Designing a minibinder against a DUF5615 domain protein

The target is a DUF5615 domain-containing protein from a Chloroflexota bacterium.

Target sequence: MPLALLCDEHIDYDIIVGLVGQGIDAVSAQQIGLAATDDALILAEARRLGRVIYTGDDDYLLLNSSGILHPGIFYHHPLKYSIGQAIDAVATACQVLSAEEMANRVEFL

Its site combines a largely nonpolar patch (T92, A93, Q95, V96, L97), charged residues (K80, E101, R105, E107) and the chain's end (F108, L109).

The starting binder has 71 residues and meets the site with its first two helices: DNLFFRITRHILRELSGMSSAQAEKELRFVNRVFERYRAFLEEKGDTRQLAELFRQYADFMRRFGEFRRRQ

This is the structural model for those sequences.
């Protein structure tokens, strides 16, 4: 089964719509009541929900480096991709990576 | 470049800093990603990307094996 995502609040909503349109189970932090929540708490909730974090925020990279356990992070530098390119890259990653393998791993898209 | 190339390139760059156990864990990860990516591309009928994936995997296995022999 494709990976499920928790997208940070700064991910363009059109990317989320496109991912859902391709059959990816993607939600934003806002949609599940985590707006304005500490990044560490968002990671803990993502882990509980079994959702990989999709973000362009370097703070998640710092949390990973600190040794905090997490369900996996897809990091995508802002402005690297157009919306369509981001949808394609992220959807492919969701199809070809497993939840077990993503645990505590960062993949740069 | 694609996701598989980026994953394998990163692992090869970090090999010298990995314990033997970590390197084996990364090899298993690469093998599983290869299997899933191959199936994904086969389902799409993307023969060009599939050929590229096989070339990338062969290159990874050769370079990984060369590193391991020097250990």
């Amino acid at each position: 089964m494709p990976l499920a995502l928790l997208c940070d609040e700064h991910i363009d909503y059109d990317i989320i719509v496109g991912l859902v349109g391709q059959g990816i189970d993607a939600v934003s932090a806002q949609q599940i009541g985590l707006a304005a929540t500490d990044d560490a708490l968002i990671l803990a909730e993502a882990r509980r929900l079994g959702r990989v974090i999709y973000t362009g925020d370097d703070d998640y990279l710092l949390l990973n480096s600190s040794g905090i356990l997490h369900p996996g992070i897809f990091y995508h530098h802002p402005l690297k991709y157009s919306i369509g390119q981001a949808i394609d890259a992220v959807a492919t990653a969701c199809q070809v990576l497993s939840a077990e393998e993503m645990a505590n791993r960062v993949e740069f898209l | 470049d694609n996701l598989f190339f980026r994953i394998t390139r990163h692992i090869l760059r970090e090999l010298s800093g990995m314990s033997s156990a970590q390197a084996e864990k990364e090899l298993r990860f690469v093998n599983r990603v290869f299997e899933r990516y191959r199936a994904f591309l086969e389902e799409k009928g993307d023969t060009r990307q599939l050929a590229e994936l096989f070339r990338q995997y062969a290159d990874f296995m050769r370079r990984f094996g060369e590193f391991r022999r020097r250990q």

All structures and binding outcomes here are computed predictions, not measurements. Each trial edits the running best and is compared with it. Edited residues are the binder's, and their contact partners are the target's.

1. Q: What does H10D do in helix 1, where the histidine has no steady target contact? A: Predicted affinity increases, and the edit is kept. D10 has no steady contact either. Binder L3 gains packing on E107 and V33 loosens from L97, so the benefit may be indirect.

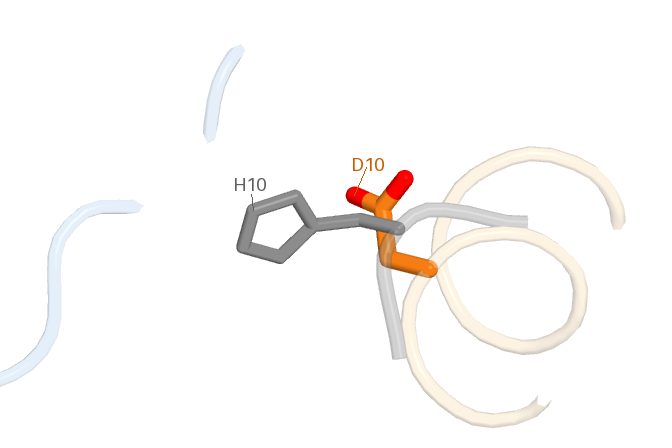
H10D, with no target residue near enough to draw; close-ups show old side chains gray, new ones orange and target residues blue. Dashes in these pictures mark polar contacts in a single prediction; some don't hold up in repeat predictions, and the text doesn't count them.

2. Q: I7 packs on E107, E26 forms a salt bridge with R105, and V33 grazes V96, L97 and E101. What follows from I7F, E26L and V33E? A: Predicted affinity falls sharply, with no reliable pose. Losing the bridge and placing a charge beside nonpolar residues could both contribute.

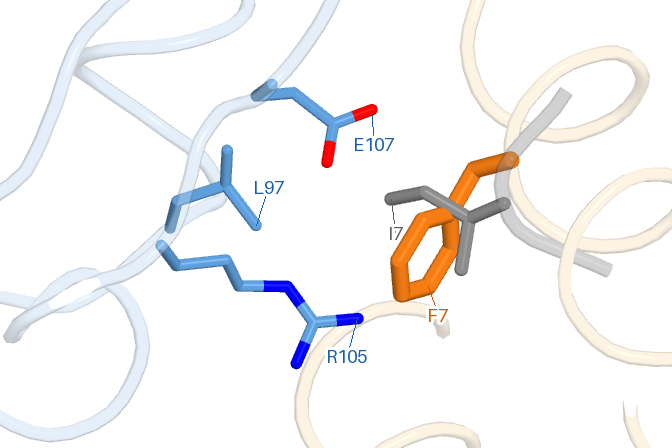
I7F overlaid on the earlier pose, with target L97, R105 and E107.

3. Q: R6 lies near the like-charged K80, E26 pairs with R105, and R36 packs on V96, hydrogen-bonds to its backbone and pairs with E101. How do R6M, E26V and R36I fare? A: They are expected to reduce affinity greatly, and docking becomes uncertain. Nonpolar replacements cannot form either salt bridge, probably outweighing any relief of repulsion.

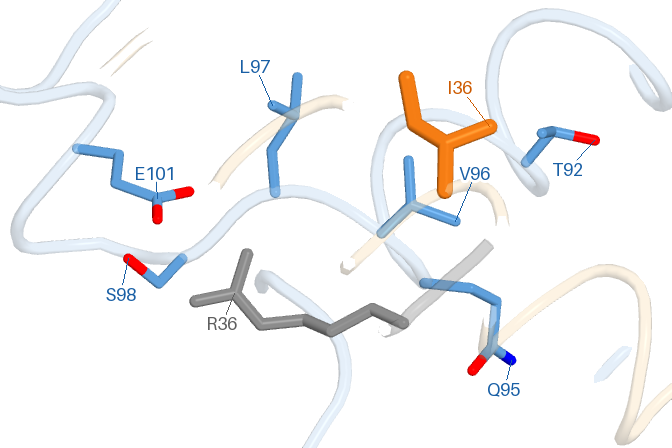
R36I overlaid on the earlier pose, with target V96, L97 and E101.

4. Q: What about R6T, E26I and R36Q, replacing the same partners of K80, R105, V96 and E101? A: Predicted affinity drops steeply, without a dependable pose. Glutamine can hydrogen-bond but lacks arginine's reach and charge, and the R105 bridge is removed too.

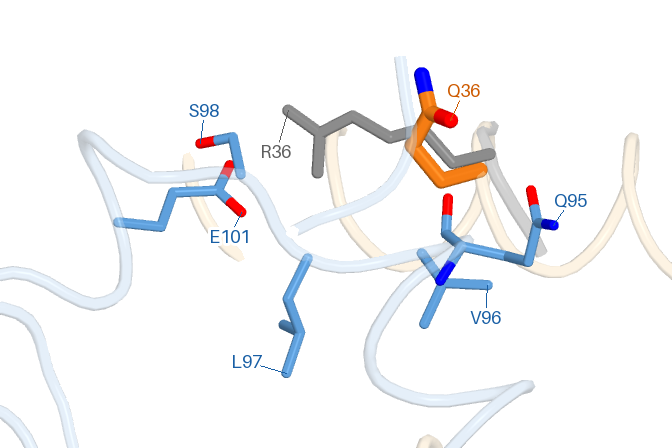
R36Q overlaid on the earlier pose, with target V96 and E101.

5. Q: I7 rests on E107, R32 and R36 both pair with E101, and R36 also holds V96. What do I7V, R32F and R36E do? A: A large decrease in affinity is predicted, and no clear pose emerges. E101 loses its positive partners and would face a negative one, a plausible cause.

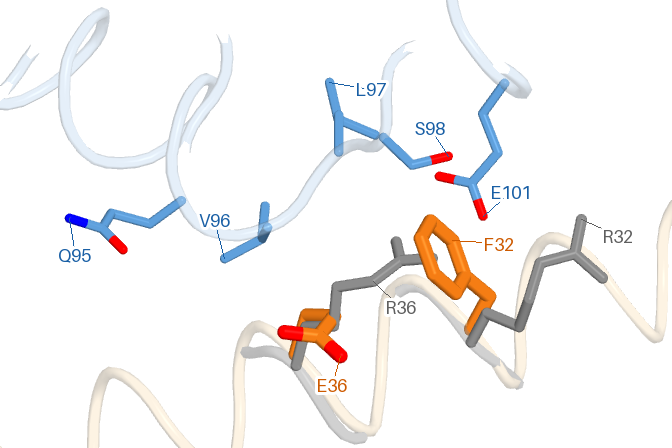
R36E and R32F overlaid on the earlier pose, with target V96 and E101.

6. Q: R6 is near K80, I7 touches E107, F29 packs on L97, E101 and R105, and F34 has no steady contact. What comes of R6N, I7V, F29Y and F34A? A: Predicted affinity increases, and all are kept. Y29 packs on E101, R105 and E107 and hydrogen-bonds to E107. N6 packs on L109, V7 only brushes E107, and A34 stays unengaged. Binder L3 trades E107 for T92 and V96, while R9 nears K80. Tyrosine's hydroxyl plausibly suits these charged neighbours, though no edit is isolated.

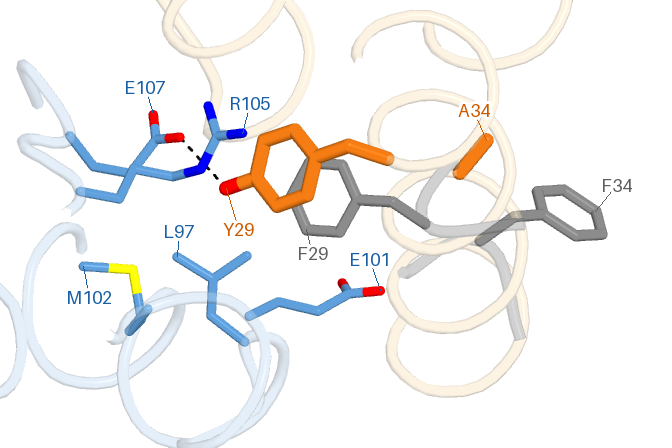
F29Y and F34A, with target L97, E101, R105 and E107.

7. Q: What does R36M do alone, replacing the arginine that engages V96 and E101? A: Predicted affinity decreases greatly, leaving no trustworthy pose. Methionine is long enough to pack but offers neither the backbone hydrogen bond nor the salt bridge, suggesting that arginine's charged tip matters.

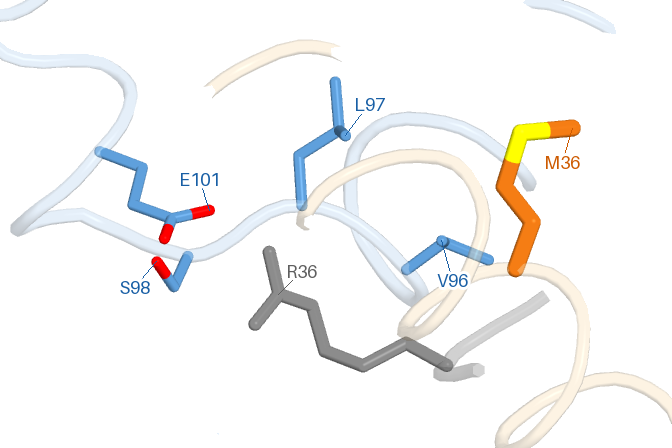
R36M overlaid on the earlier pose, with target V96 and E101.

8. Q: Neither T8 nor S16 in helix 1 steadily touches the target. How do T8A and S16P fare? A: The pair is expected to enhance affinity and is carried forward. Neither new residue makes steady contact, while binder N6 loses L109 and R9 loses a hydrogen bond to F108's backbone. The contacts do not explain the gain.

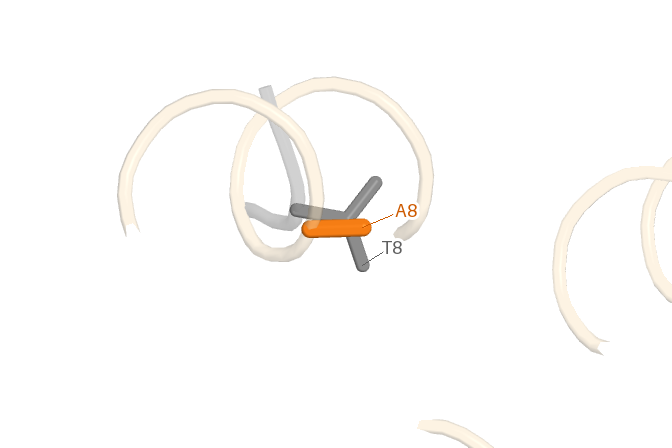
T8A, with no target residue near enough to draw.

9. Q: D1 grazes K80, L3 packs on T92, A93, V96 and L97, Y29 engages E101, R105 and E107, and R32 pairs with E101. What results from D1L, L3D, Y29A and R32H? A: Predicted affinity plunges, and the binder's placement is uncertain. Aspartate probably suits the nonpolar patch poorly, and alanine gives up tyrosine's ring and hydroxyl.

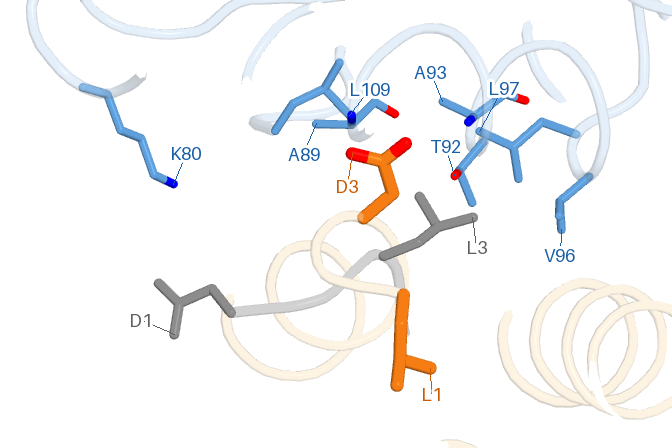
L3D and D1L overlaid on the earlier pose, with target K80, A93, V96 and L97.

10. Q: V33 packs on L97, and F40 on T92, Q95 and V96. What happens with V33M and F40M? A: They are expected to reduce affinity sharply, with no convincing pose. Both positions stay hydrophobic, so shape may matter: flexible methionines replace a compact branch and a flat ring.

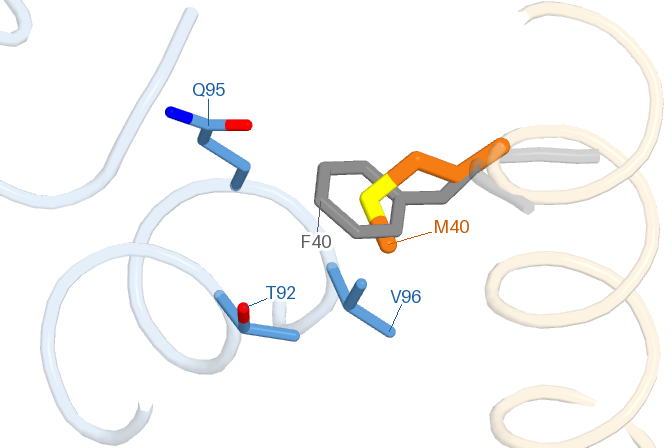
F40M overlaid on the earlier pose, with target T92, Q95 and V96.

11. Q: L3 sits on the nonpolar patch, N6 skims K80, Y81, F108 and L109, and R9 is near K80. What do L3W, N6W and R9M bring? A: Predicted affinity is far lower, and the pose unreliable. The tryptophans may be too bulky for this face of helix 1.

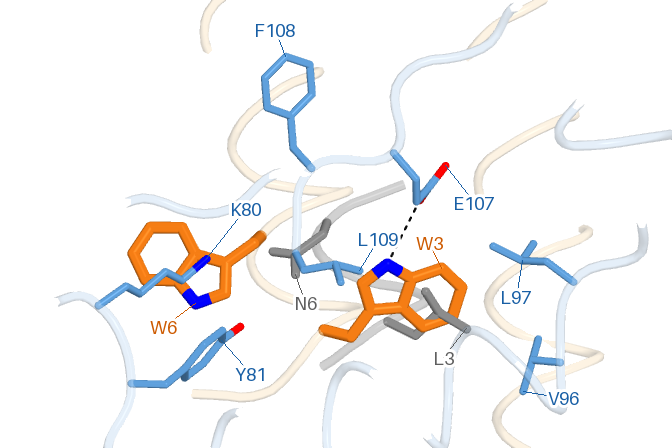
L3W and N6W, with target K80, V96, L97, F108 and L109.

12. Q: K44 in helix 2 has no steady target contact. What does K44N do? A: Predicted affinity decreases greatly. N44 makes no steady contact either, but binder R36 loses its hydrogen bond to V96's backbone. Asparagine favors helices less than lysine, so it may unsettle helix 2.

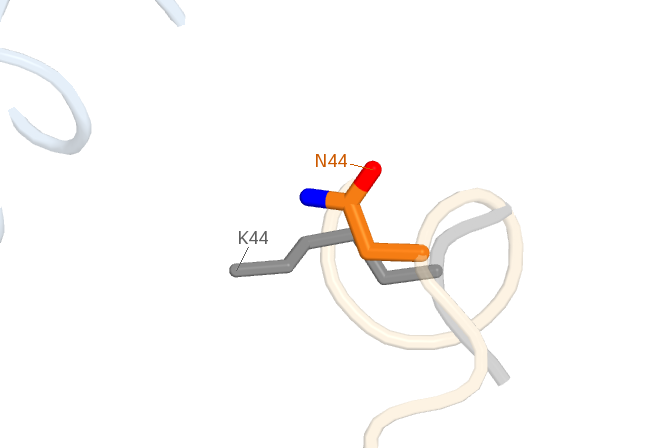
K44N, with no target residue near enough to draw.

13. Q: N6 skims K80, Y81, F108 and L109, D10 lies near the like-charged E107, and S20 has no steady contact. How do N6P, D10N and S20P fare? A: Predicted affinity decreases, although P6 and N10 pack on F108 and binder V7 on E107. P20 stays unengaged. Proline at position 6 may strain helix 1, but the contacts do not account for the loss.

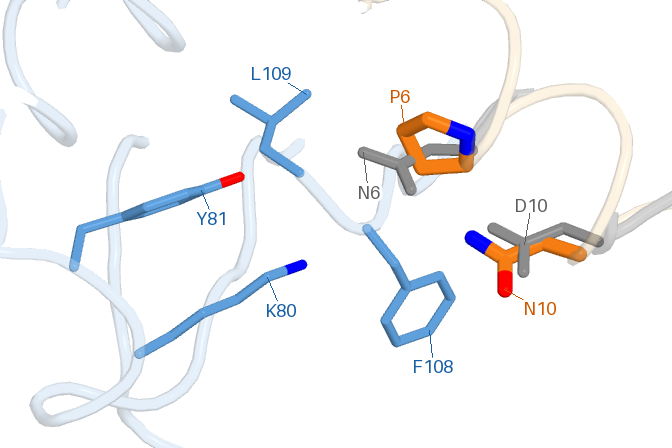
N6P and D10N, with target K80, Y81, F108 and L109.

14. Q: D10 is near E107, E26 pairs with R105, R32 pairs with E101, and F40 covers T92, Q95 and V96. What follows from D10N, E26L, R32D and F40H? A: A steep fall in affinity is predicted, with no settled pose. Likely contributors are the lost bridges, repulsion from E101 and a more polar ring against V96.

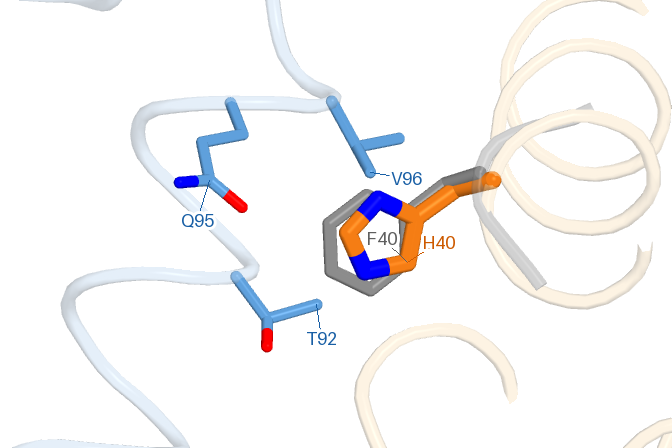
F40H, with target T92, Q95 and V96.

15. Q: L3 packs on the nonpolar patch and R32 pairs with E101. What do L3F and R32K do? A: They are expected to reduce affinity greatly, and the docking is doubtful. Hydrophobicity and charge are preserved, so leucine's shape, arginine's geometry or both may matter.

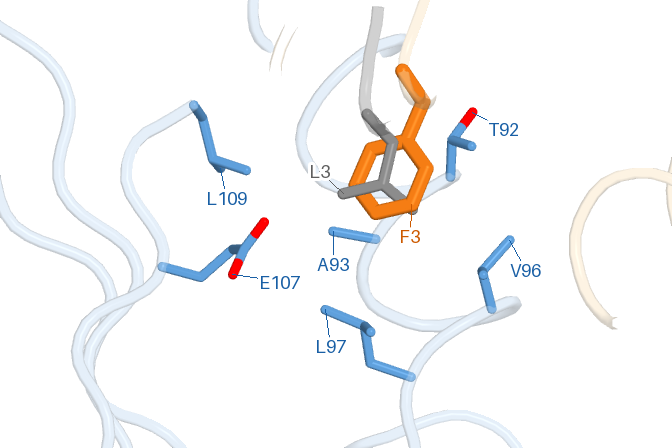
L3F, with target T92, A93, V96 and L97.

16. Q: E14 and G17 in helix 1 and E43 in helix 2 lack steady target contacts. What comes of E14R, G17A and E43A? A: Predicted affinity increases, and all are kept. R14 lies near the like-charged R105, and the alanines make no steady contact. Binder N6 regains L109, and D10 is no longer close to E107. That eased repulsion, or alanine's preference for helices, may help.

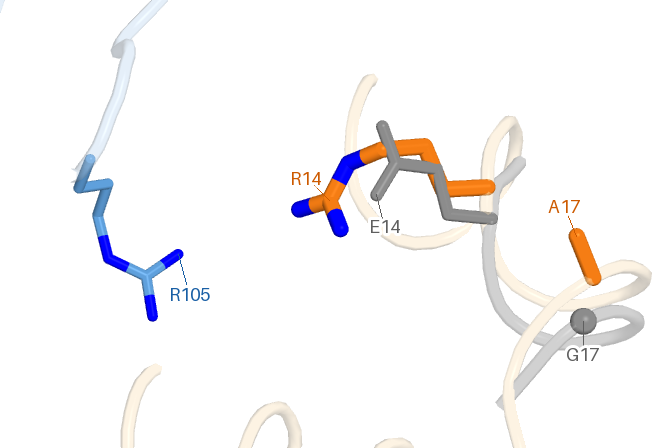
E14R and G17A, with target R105.

17. Q: R32 pairs with E101, R36 packs and hydrogen-bonds at V96, and Y37 rests on T92 and V96. How do R32F, R36H and Y37W fare? A: Predicted affinity drops heavily, with no credible pose. Rings probably cannot reproduce the arginines' polar interactions, and tryptophan may crowd the patch.

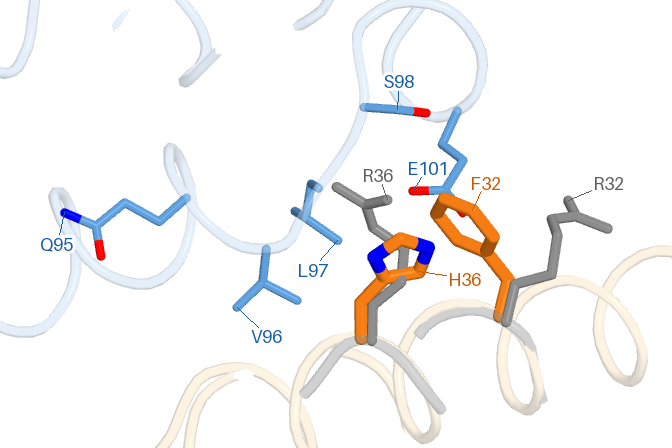
R36H and R32F overlaid on the earlier pose, with target V96 and E101.

18. Q: S20 in helix 2 and A58 and R70 in helix 3 have no steady target contacts. What do S20P, A58P and R70Q do? A: They are expected to enhance affinity and join the running best. None makes steady contact, but binder D1 gains a salt bridge with K80, perhaps through a shift in the fold. S20P also appears in trial 13, so its own effect is unclear.

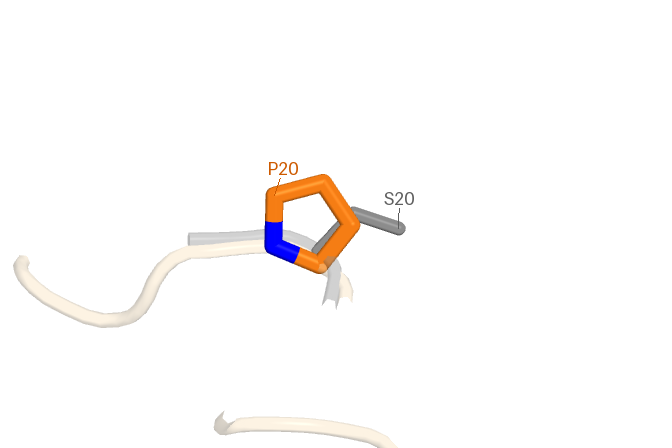
S20P, with no target residue near enough to draw.

19. Q: D1 pairs with K80 and N6 packs on L109. What results from D1L and N6F? A: Predicted affinity decreases sharply, and the pose is uncertain. Leucine cannot keep the bridge, and phenylalanine may crowd the target's tail.

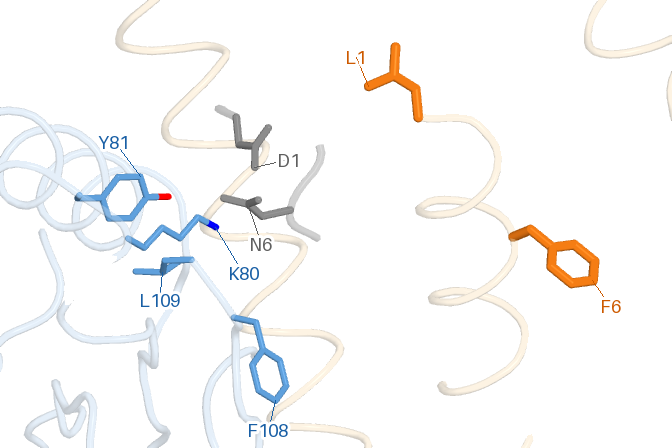
D1L and N6F overlaid on the earlier pose, with target K80, Y81, F108 and L109.

The overall best combines the edits of trials 1, 6, 8, 16 and 18. It has a confidently modelled interface and far higher predicted affinity than the start.

Final sequence: DNLFFNVARDILRRLPAMSPAQAEKELRYVNRVAERYRAFLEAKGDTRQLAELFRQYPDFMRRFGEFRRQQ

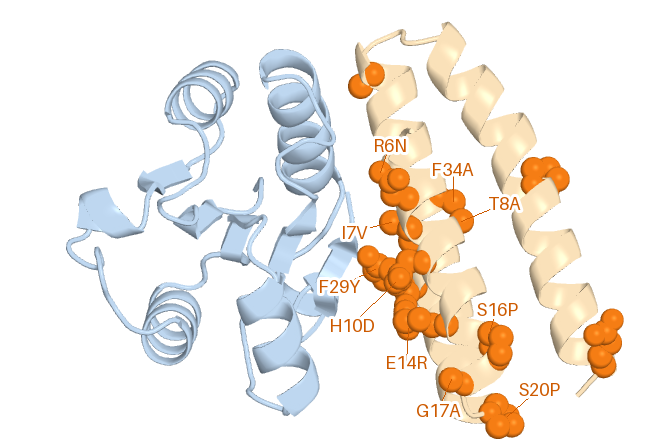
The final complex, target pale blue and binder pale orange, with side chains that differ from the start as orange spheres.

The predictions favor covering the target's nonpolar patch with binder L3, V33, Y37 and F40: medium aliphatic side chains at the first two positions and aromatic rings at the others. Around it they favor complementary charges, with D1 facing K80, E26 facing R105, and R32 and R36 facing E101. Y29 adds packing and a hydrogen bond to E107, while the small, polar N6 and D10 meet L109 and F108.

Arginine at position 36, which also hydrogen-bonds to V96's backbone, has the clearest support, since the other interface preferences rest on grouped edits. The predictions disfavor removing salt bridges, bulky rings at positions 3 and 6, and methionines at 33 and 40 together. Positions without direct contact can improve predicted affinity, but K44N shows that they also need care.